The target is the ribosome assembly RNA-binding protein YhbY from a Bacillota bacterium.

Target sequence: MLSSKARSYLRMMGNELEPVVYIGREGVSEAIISQADGVLETRELVKVRLLPDKGLTARAIAEILAGATGADIVQVVGNNFLLFRASVKKPRIELPAD

Starting nanobody, numbered sequentially along the chain: QVQLVESGGGLVQAGGSLRLSCAASGFTVSDFSPWWYRQAPGKEREWVAAIVLDGDATWYADSVKGRFTISRDNAKNTVYLQMNSLKPEDTAVYYCNVDRNTDDEGRIRYWGQGTQVTVSA

This is the structural model for those sequences.
């Protein structure tokens, strides 16, 4: 579980990230979940962009994808959201201590 | 004291139906996103259905769409999973979970102990 300090640190890192997962008209598919799962394992902190197309909000989509992948929602801003999940095989991001 | 208690599992023949219940105590279920997960022997736990916080949208795994329905009765503080047209591959321990995963408050999750569902051919 991420502390408030860890969340702030991750948001600062995320400001420099480009989206690597895009969610379009089909919403959250099993293919998208598999892609996000793989990218979360390799990068740990992942920015996702929702292409405007449907009635579901970025926040709703973030909840779905985060729940399906076991990730924490770090930030939701406009049509972008930031997910974090520590790598099982090789953790890379060192979070600040509380 | 926070608790989630699943019930309604059992043995059923293929094509049958079961309704799982998940009774919550010590917290208000409507403050959380209810999820159902399942885990078959030797496999990883997988998501099945959810009601998300934002807009109360429902979402289902492709393998259960059209057969399973998640619902919530806030007056009874209870979450349900209606399972119709059951198949042997639906055999698993089913877990109730409530999740509050927000970018401003962090993440809070509570899990039940699980209920066994066995679908015979």
């Amino acid at each position: 579980m991420l502390s408030s300090k860890a969340r702030s640190y991750l948001r600062m890192m995320g400001n420099e990230l480009e989206p690597v997962v895009y969610i379009g008209r089909e919403g959250v598919s099993e293919a998208i979940i598999s892609q996000a799962d793989g990218v979360l394992e390799t990068r740990e902190l992942v920015k996702v962009r929702l292409l405007p197309d449907k009635g579901l909000t970025a926040r709703a989509i973030a909840e779905i994808l985060a729940g399906a992948t076991g990730a924490d929602i770090v930030q939701v801003v406009g049509n972008n959201f930031l997910l974090f999940r520590a790598s099982v095989k090789k953790p890379r991001i060192e979070l600040p201590a509380d | 004291q926070v608790q989630l208690v699943e019930s309604g599992g059992g043995l059923v023949q293929a094509g049958g139906s079961l309704r799982l219940s998940c009774a919550a105590s010590g917290f208000t279920v409507s403050d959380f996103s209810p999820w159902w997960y399942r885990q078959a022997p030797g496999k990883e736990r997988e998501w099945v259905a959810a009601i998300v916080l934002d807009g109360d949208a429902t979402w289902y795994a492709d393998s259960v769409k059209g057969r399973f329905t998640i619902s919530r009765d806030n007056a009874k503080n209870t979450v349900y999973l209606q399972m119709n047209s059951l198949k042997p591959e639906d055999t698993a321990v089913y877990y109730c979970n409530v999740d509050r995963n927000t970018d401003d408050e962090g993440r809070i999750r509570y899990w039940g102990q699980g209920t066994q569902v066995t679908v015979s051919a």

All structures and binding effects described here come from computation, with nothing measured by experiment.

The first design edits the nanobody with Trp35Tyr/Trp59Val and comes out far behind the start in the prediction. In the starting binder, Trp35 of CDR1 rests against target Ile64 and Gly67, while Trp59 of CDR2 covers target Val28, Ile33, Ile64 and Ala68. The edited binder has no reliable placement on the target. Smaller side chains probably cover this nonpolar patch less well, though the two edits cannot be judged separately.

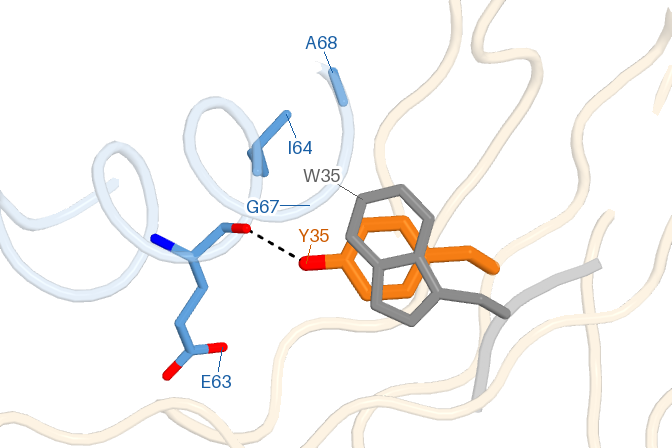
Trp35Tyr, with the old side chain in gray, the new one in orange, and target Glu63, Ile64, Gly67 and Ala68 in blue. Throughout, dashed lines are the polar contacts of just the one model drawn; only those that persist from model to model count as bonds in the text.

Asn101Trp/Asp104Val, also made on the starting binder, gives a predicted loss. Asn101 in CDR3 hydrogen-bonds to the backbone of target Ala71 and Ile73, whereas binder Asp104 only grazes target Arg11. The new complex is too uncertain to read. Replacing a small amide with a bulky ring at the backbone contact seems the likelier cause, and neither edit is kept.

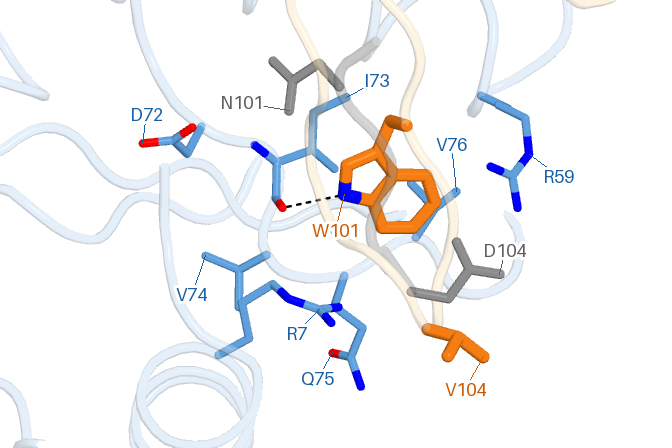
Asn101Trp/Asp104Val with target Arg7, Arg59 and the strand from Asp72 to Val76.

With Val52Thr, the design comes out far ahead of the start in the prediction. This CDR2 position lies against Ala60, Glu63 and Ile64 on a target helix, both before and after the edit. Threonine keeps the branched shape of valine but trades a methyl for a hydroxyl, which may suit a site bordered by a charged side chain, although no new hydrogen bond appears there. Elsewhere, binder Asp103 and Arg107 gain packing with target Ile73 and Gly70, while binder Asp54 loses its bond to target Thr57 and binder Trp59 leaves target Val28 and Ile33. These mixed shifts do not explain the size of the gain. This becomes the best design so far.

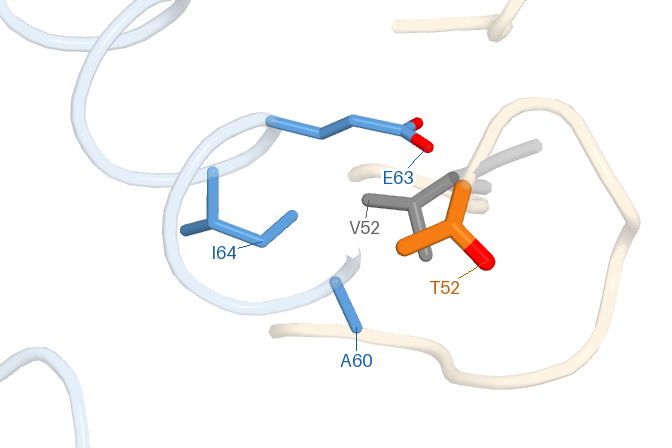
Val52Thr beside target Ala60, Glu63 and Ile64.

Adding Asn101Asp/Gly106Ala to the Thr52 design brings a large predicted loss. Before the edits, binder Asn101 bonds to the backbone of target Ala71 and Ile73 and lies against Asp72 and Ile73 of the same chain. Binder Gly106 has only glancing contact with target Leu2 and Arg7. No dependable arrangement emerges for the variant, and this pair alone cannot show which edit is responsible.

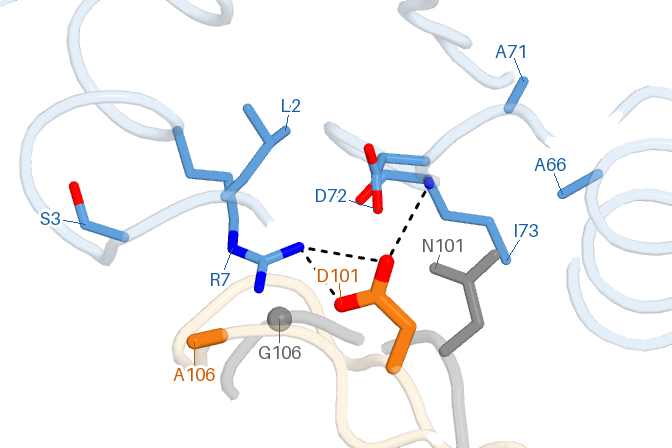
Asn101Asp/Gly106Ala with target Leu2, Arg7, Ala71, Asp72 and Ile73.

Asn101Asp on its own falls far behind the best design so far in the prediction. The binding geometry is again unresolved, so this edit is enough to do the damage without Gly106Ala. Aspartate is nearly the same shape as asparagine, but its side chain cannot donate a hydrogen bond to a backbone carbonyl. It would also bring a negative charge close to target Asp72. Either effect could account for the result.

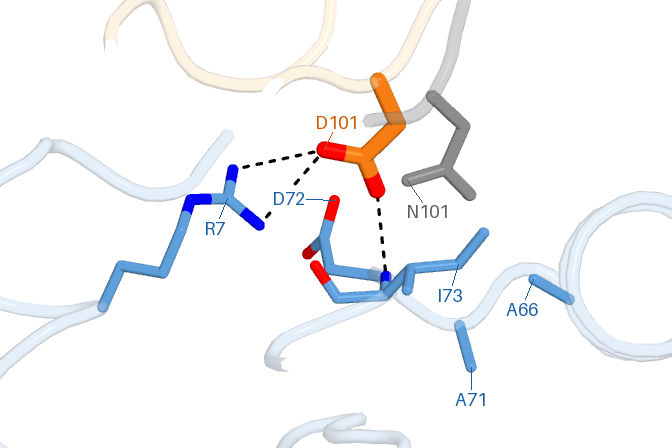
Asn101Asp with target Arg7, Ala66, Ala71, Asp72 and Ile73.

A large predicted loss follows from Asn101Val/Arg107Met. Binder Arg107 hydrogen-bonds to the backbone of target Gly70 and Ala71 and sits against target Asp72, next to the stretch held by binder Asn101. Neither valine nor methionine can donate a side-chain hydrogen bond, and the variant finds no convincing position. The pair probably strips CDR3 of its polar hold on this stretch, but the share due to Arg107Met is unknown.

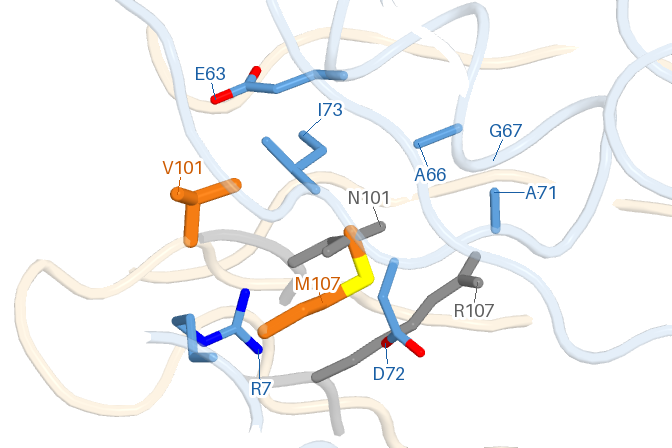
Asn101Val/Arg107Met with target Ala66, Gly67, Ala71, Asp72 and Ile73.

Thr52Ala puts the design far behind in the prediction. Binder Thr52 fills the space against target Ala60, Glu63 and Ile64, and with alanine the complex cannot be modelled with confidence. Alanine lacks both the hydroxyl and the branching methyl, so it probably leaves a gap against the helix. Thr52 stays.

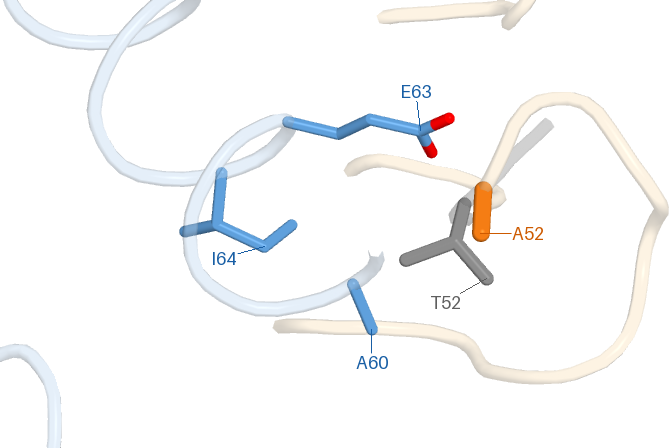
Thr52Ala beside target Ala60, Glu63 and Ile64.

For Ser33Arg/Gly106Ala, the prediction is a large loss. Both original binder residues are small and make little contact: Ser33 in CDR1 brushes target Glu63, and Gly106 brushes target Leu2 and Arg7. An arginine could in principle pair with the glutamate, but there is no trustworthy structure to show it. Crowding at position 33 is one possible cause, and a changed CDR3 shape is another.

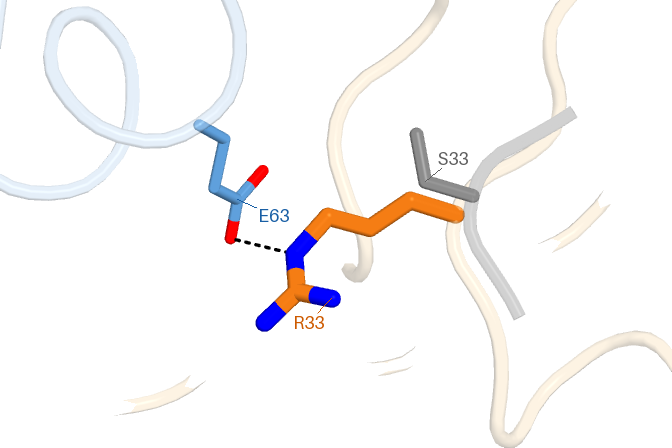
Ser33Arg with target Glu63.

The design with Asp99Leu/Asp103Glu comes out far behind the best design so far in the prediction. Binder Asp99 hardly meets target Gly67. Binder Asp103 is much more involved, with a salt bridge to target Arg59, packing along target Ile73, Val74 and Gln75, and a hydrogen bond to the backbone of target Val76. The variant's contacts are too uncertain to describe. Glutamate keeps the charge but may be too long for this spot, or leucine at 99 may disturb the loop.

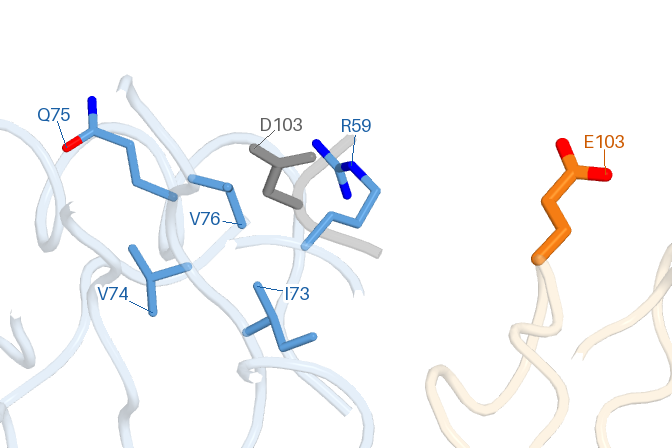
Asp103Glu, laid onto the earlier design's pose, with target Arg59 and Ile73 to Val76.

Asp103Leu/Gly106Ser produces a large predicted loss. Binder Leu103 still lies against target Ile73 and Gln75, but the salt bridge to target Arg59 and the bond to the backbone of target Val76 are gone. Binder Ser106 reaches target Met1, and binder Trp59 and Asp62 pick up contacts with target Ile33 and Glu30, respectively. These additions do not compensate, perhaps because a bulky nonpolar side chain at 103 sits poorly among polar groups.

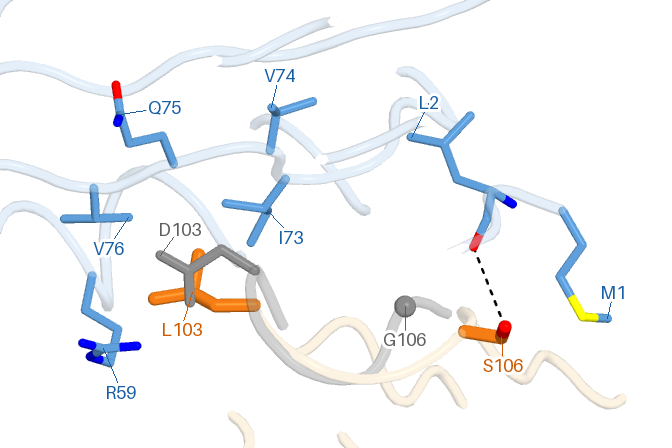
Asp103Leu/Gly106Ser with target Met1, Leu2, Arg59 and Ile73 to Val76.

The single edit Asn101Gly leaves the design far behind in the prediction. Glycine removes the amide that bonds to the backbone of target Ala71 and Ile73, and the binder no longer settles in a clear position. Since this edit adds neither charge nor bulk, it suggests that the amide itself matters, although extra loop flexibility may contribute. That reading also fits the designs with tryptophan, aspartate and valine here.

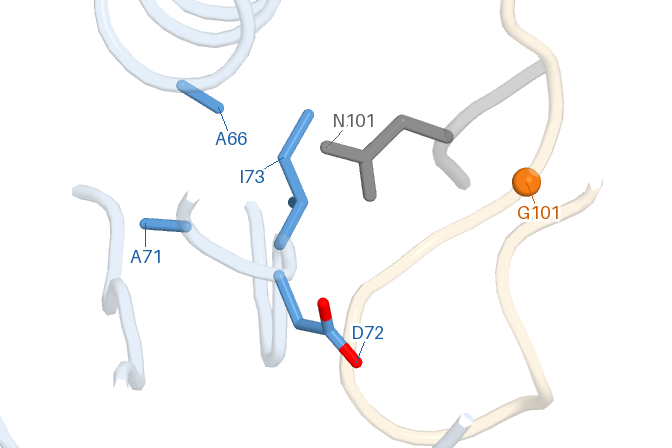
Asn101Gly, placed on the earlier design's pose, with target Ala66, Ala71, Asp72 and Ile73.

Thr52His/Thr102Trp registers a large predicted loss. Binder Thr52 fits against target Ala60, Glu63 and Ile64, while binder Thr102 only skims target Arg7 and Ile73. Both edits introduce rings in place of a compact side chain, and no reliable complex results. Histidine may overfill the helix contact, but the tryptophan could also be responsible.

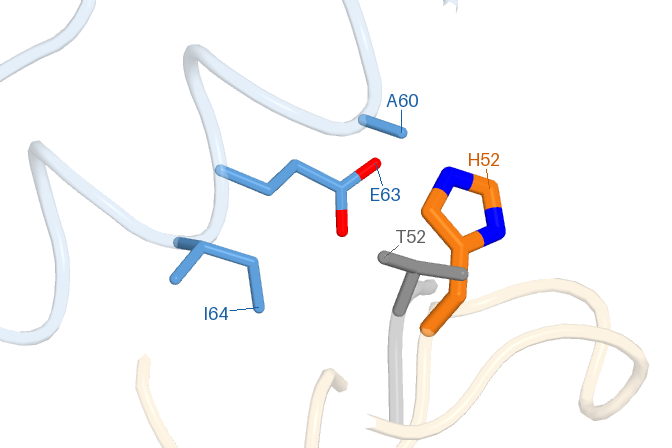
Thr52His, overlaid on the earlier design's pose, with target Ala60, Glu63 and Ile64.

In the prediction, Asp103Leu/Gly106Arg trails far behind the best design so far. Binder Leu103 runs along target Ile73, Val74 and Gln75 and bonds through its backbone to target Arg7, but again lacks the aspartate's links to target Arg59 and Val76. Binder Arg106 meets target Met1, and binder Glu105 and Arg107 add hydrogen bonds to target Arg7 and Ala66. Two different partners at 106 give the same outcome, which points toward the shared leucine without isolating it.

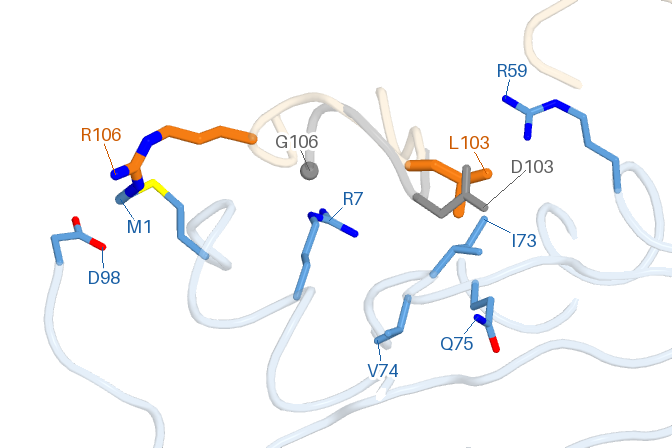
Asp103Leu/Gly106Arg with target Met1, Arg7, Arg59 and Ile73 to Gln75.

Ser33Thr/Ala57Val yields a predicted gain. Binder Thr33 hydrogen-bonds to target Glu63, which serine scarcely reached, and Val57 in CDR2 turns a faint contact with target Ala60 into steady packing. Binder Trp59 also regains target Val28 and Ile33, and the backbone of binder Asp62 bonds to target Glu30. Each edit adds a little bulk facing the helix and plausibly closes a small gap, though neither can be credited alone. Both join Thr52 in the best design so far.

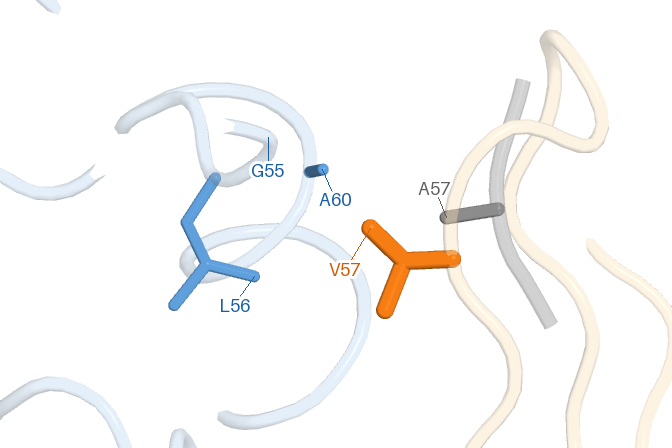
Ala57Val with target Gly55, Leu56 and Ala60.

Built on that design, Gly55Arg/Gly106Pro comes out ahead in the prediction. Binder Gly55 has no lasting contact with the target, whereas the arginine leans on target Thr57. Binder Pro106 only grazes target Arg7, so any benefit from it may lie in stiffening CDR3. Binder Asp54 gains a hydrogen bond to target Thr57 and packing with target Arg59, and framework Trp47 reaches target Ile33, while binder Arg107 gives up contacts with target Ala66 and Gly70. The contributions of the two edits are not separated, and both are carried forward in the best design so far.

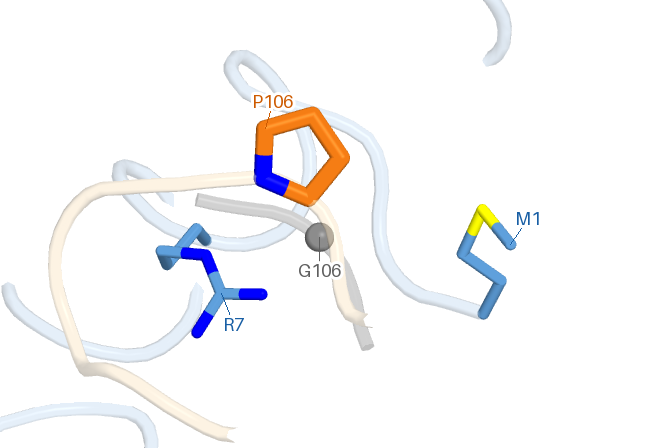
Gly106Pro with target Met1 and Arg7.

Thr33Arg causes a large predicted loss. The binder's threonine hydrogen-bonds to target Glu63, while the arginine merely lies against that residue, forming no salt bridge. Opposite charges help most when the geometry lets them meet, and arginine is probably too long for so close an approach. This agrees with the earlier design containing Ser33Arg, and Thr33 is retained.

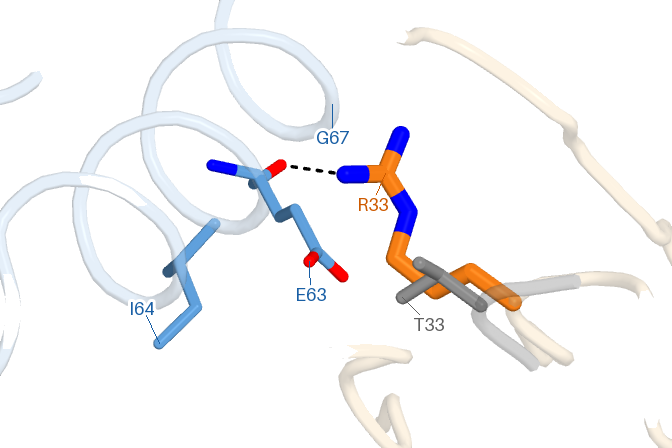
Thr33Arg beside target Glu63, Ile64 and Gly67.

Arg55Ser/Asp103Ser comes out about level with the best design so far in the prediction. Binder Ser55 loses touch with target Thr57, and its neighbour Asp54 loses contacts with target Thr57, Ala60 and Glu63. Binder Ser103 gives up the salt bridge to target Arg59 and the bond to target Val76, but rests against target Ile73 and Gln75 and bonds through its backbone to target Arg7 and Arg11. The contacts do not readily explain an even result. The salt bridge appears dispensable in this setting, so the leucine designs may have suffered more from bulk or nonpolar character than from lost charge. The edits are not kept.

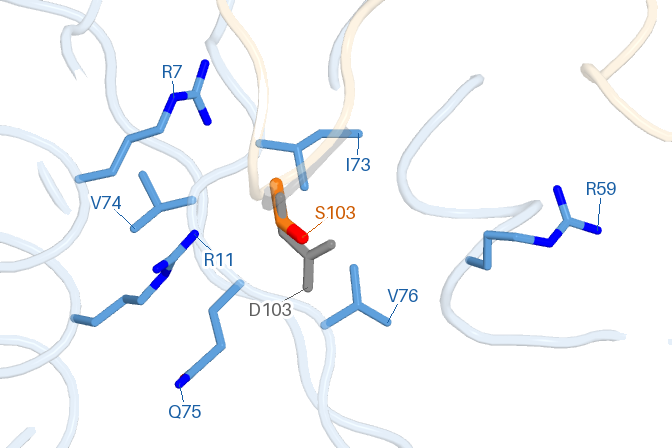
Asp103Ser with target Arg7, Arg11, Arg59 and Ile73 to Val76.

With Val57Ile/Asp104Ser, the prediction is essentially unchanged. Binder Ile57 keeps the contact with target Ala60 and extends to target Leu56. Binder Ser104 stays at the fringe, near target Arg7 and Arg11, and binder Pro106 now meets target Met1. The extra packing brings no evident benefit, so the binder keeps Val57 and Asp104.

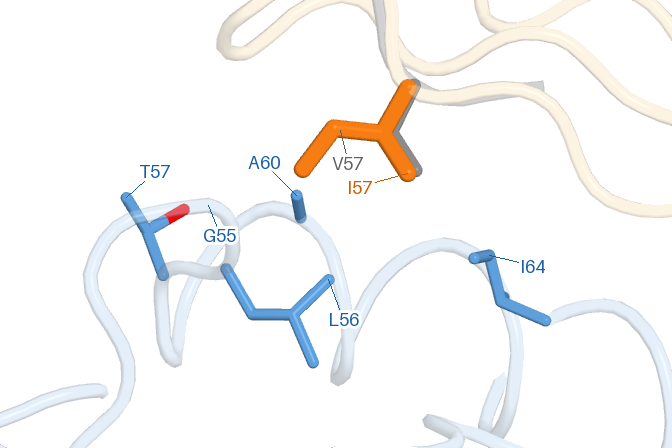
Val57Ile with target Gly55, Leu56, Thr57, Ala60 and Ile64.

Leu53His/Asp99Ser lands far behind in the prediction. Binder Leu53 bonds to target Glu63 through its backbone, and the histidine bonds to it through the side chain instead. Binder Ser99 loses the aspartate's faint contact with target Gly67. In addition, binder Thr52 parts from target Glu63, and binder Trp47 loses both its packing and its hydrogen bond with target Ala68. The pair seems to shift how the binder sits on the helix, though either edit could be the cause. Neither is kept.

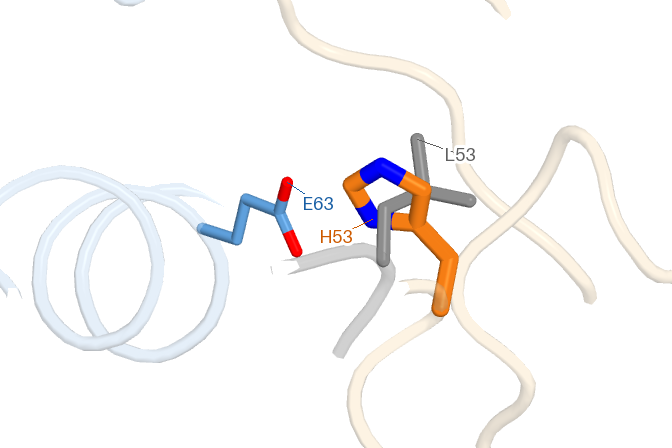
Leu53His with target Glu63.

The best design overall carries Ser33Thr/Val52Thr/Gly55Arg/Ala57Val/Gly106Pro. It comes out far ahead of the start in the prediction, and its interface is modelled with confidence.

Final sequence: QVQLVESGGGLVQAGGSLRLSCAASGFTVSDFTPWWYRQAPGKEREWVAAITLDRDVTWYADSVKGRFTISRDNAKNTVYLQMNSLKPEDTAVYYCNVDRNTDDEPRIRYWGQGTQVTVSA

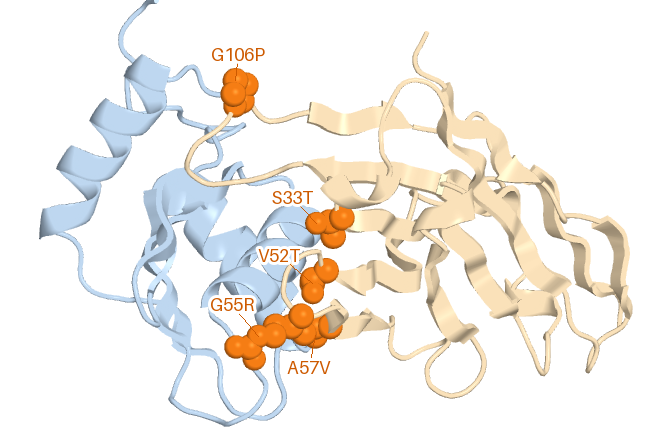
The whole final complex, with the target in pale blue, the binder in pale orange and the side chains that differ from the start as orange spheres.

The predictions favor a binder that holds both the target helix from Arg59 to Ala68 and the following loop and strand from Gly70 to Val76. Against the helix, they favor compact, branched binder side chains: threonine at 52, the clearest single gain, and Thr33 together with Val57, facing target Glu63 and Ala60. The backbone of binder Leu53 and Asp54 also bonds to target Glu63. Binder Trp35, Trp47 and Trp59 supply broad aromatic cover for the nonpolar surface around target Ile33, Ile64, Gly67 and Ala68.

Along the loop and strand, the predictions favor polar side chains that can bond to the target backbone. Binder Asn101 is the best supported, since every design replacing it falls behind, and binder Arg107 adds a backbone bond and a salt bridge with target Asp72. Binder position 103 appears to suit a small polar residue, aspartate or serine. At the binder's edges, Arg55 and Pro106 are favored as a pair, although a design with serine at both 55 and 103 does about as well.

The edits to avoid, by these predictions, are removing the amide at binder position 101, shrinking 52 to alanine and placing arginine at 33. Paired edits also argue, less directly, against shrinking Trp35 and Trp59 together, putting histidine at 52 or 53, replacing Asp99, and using leucine or glutamate at 103.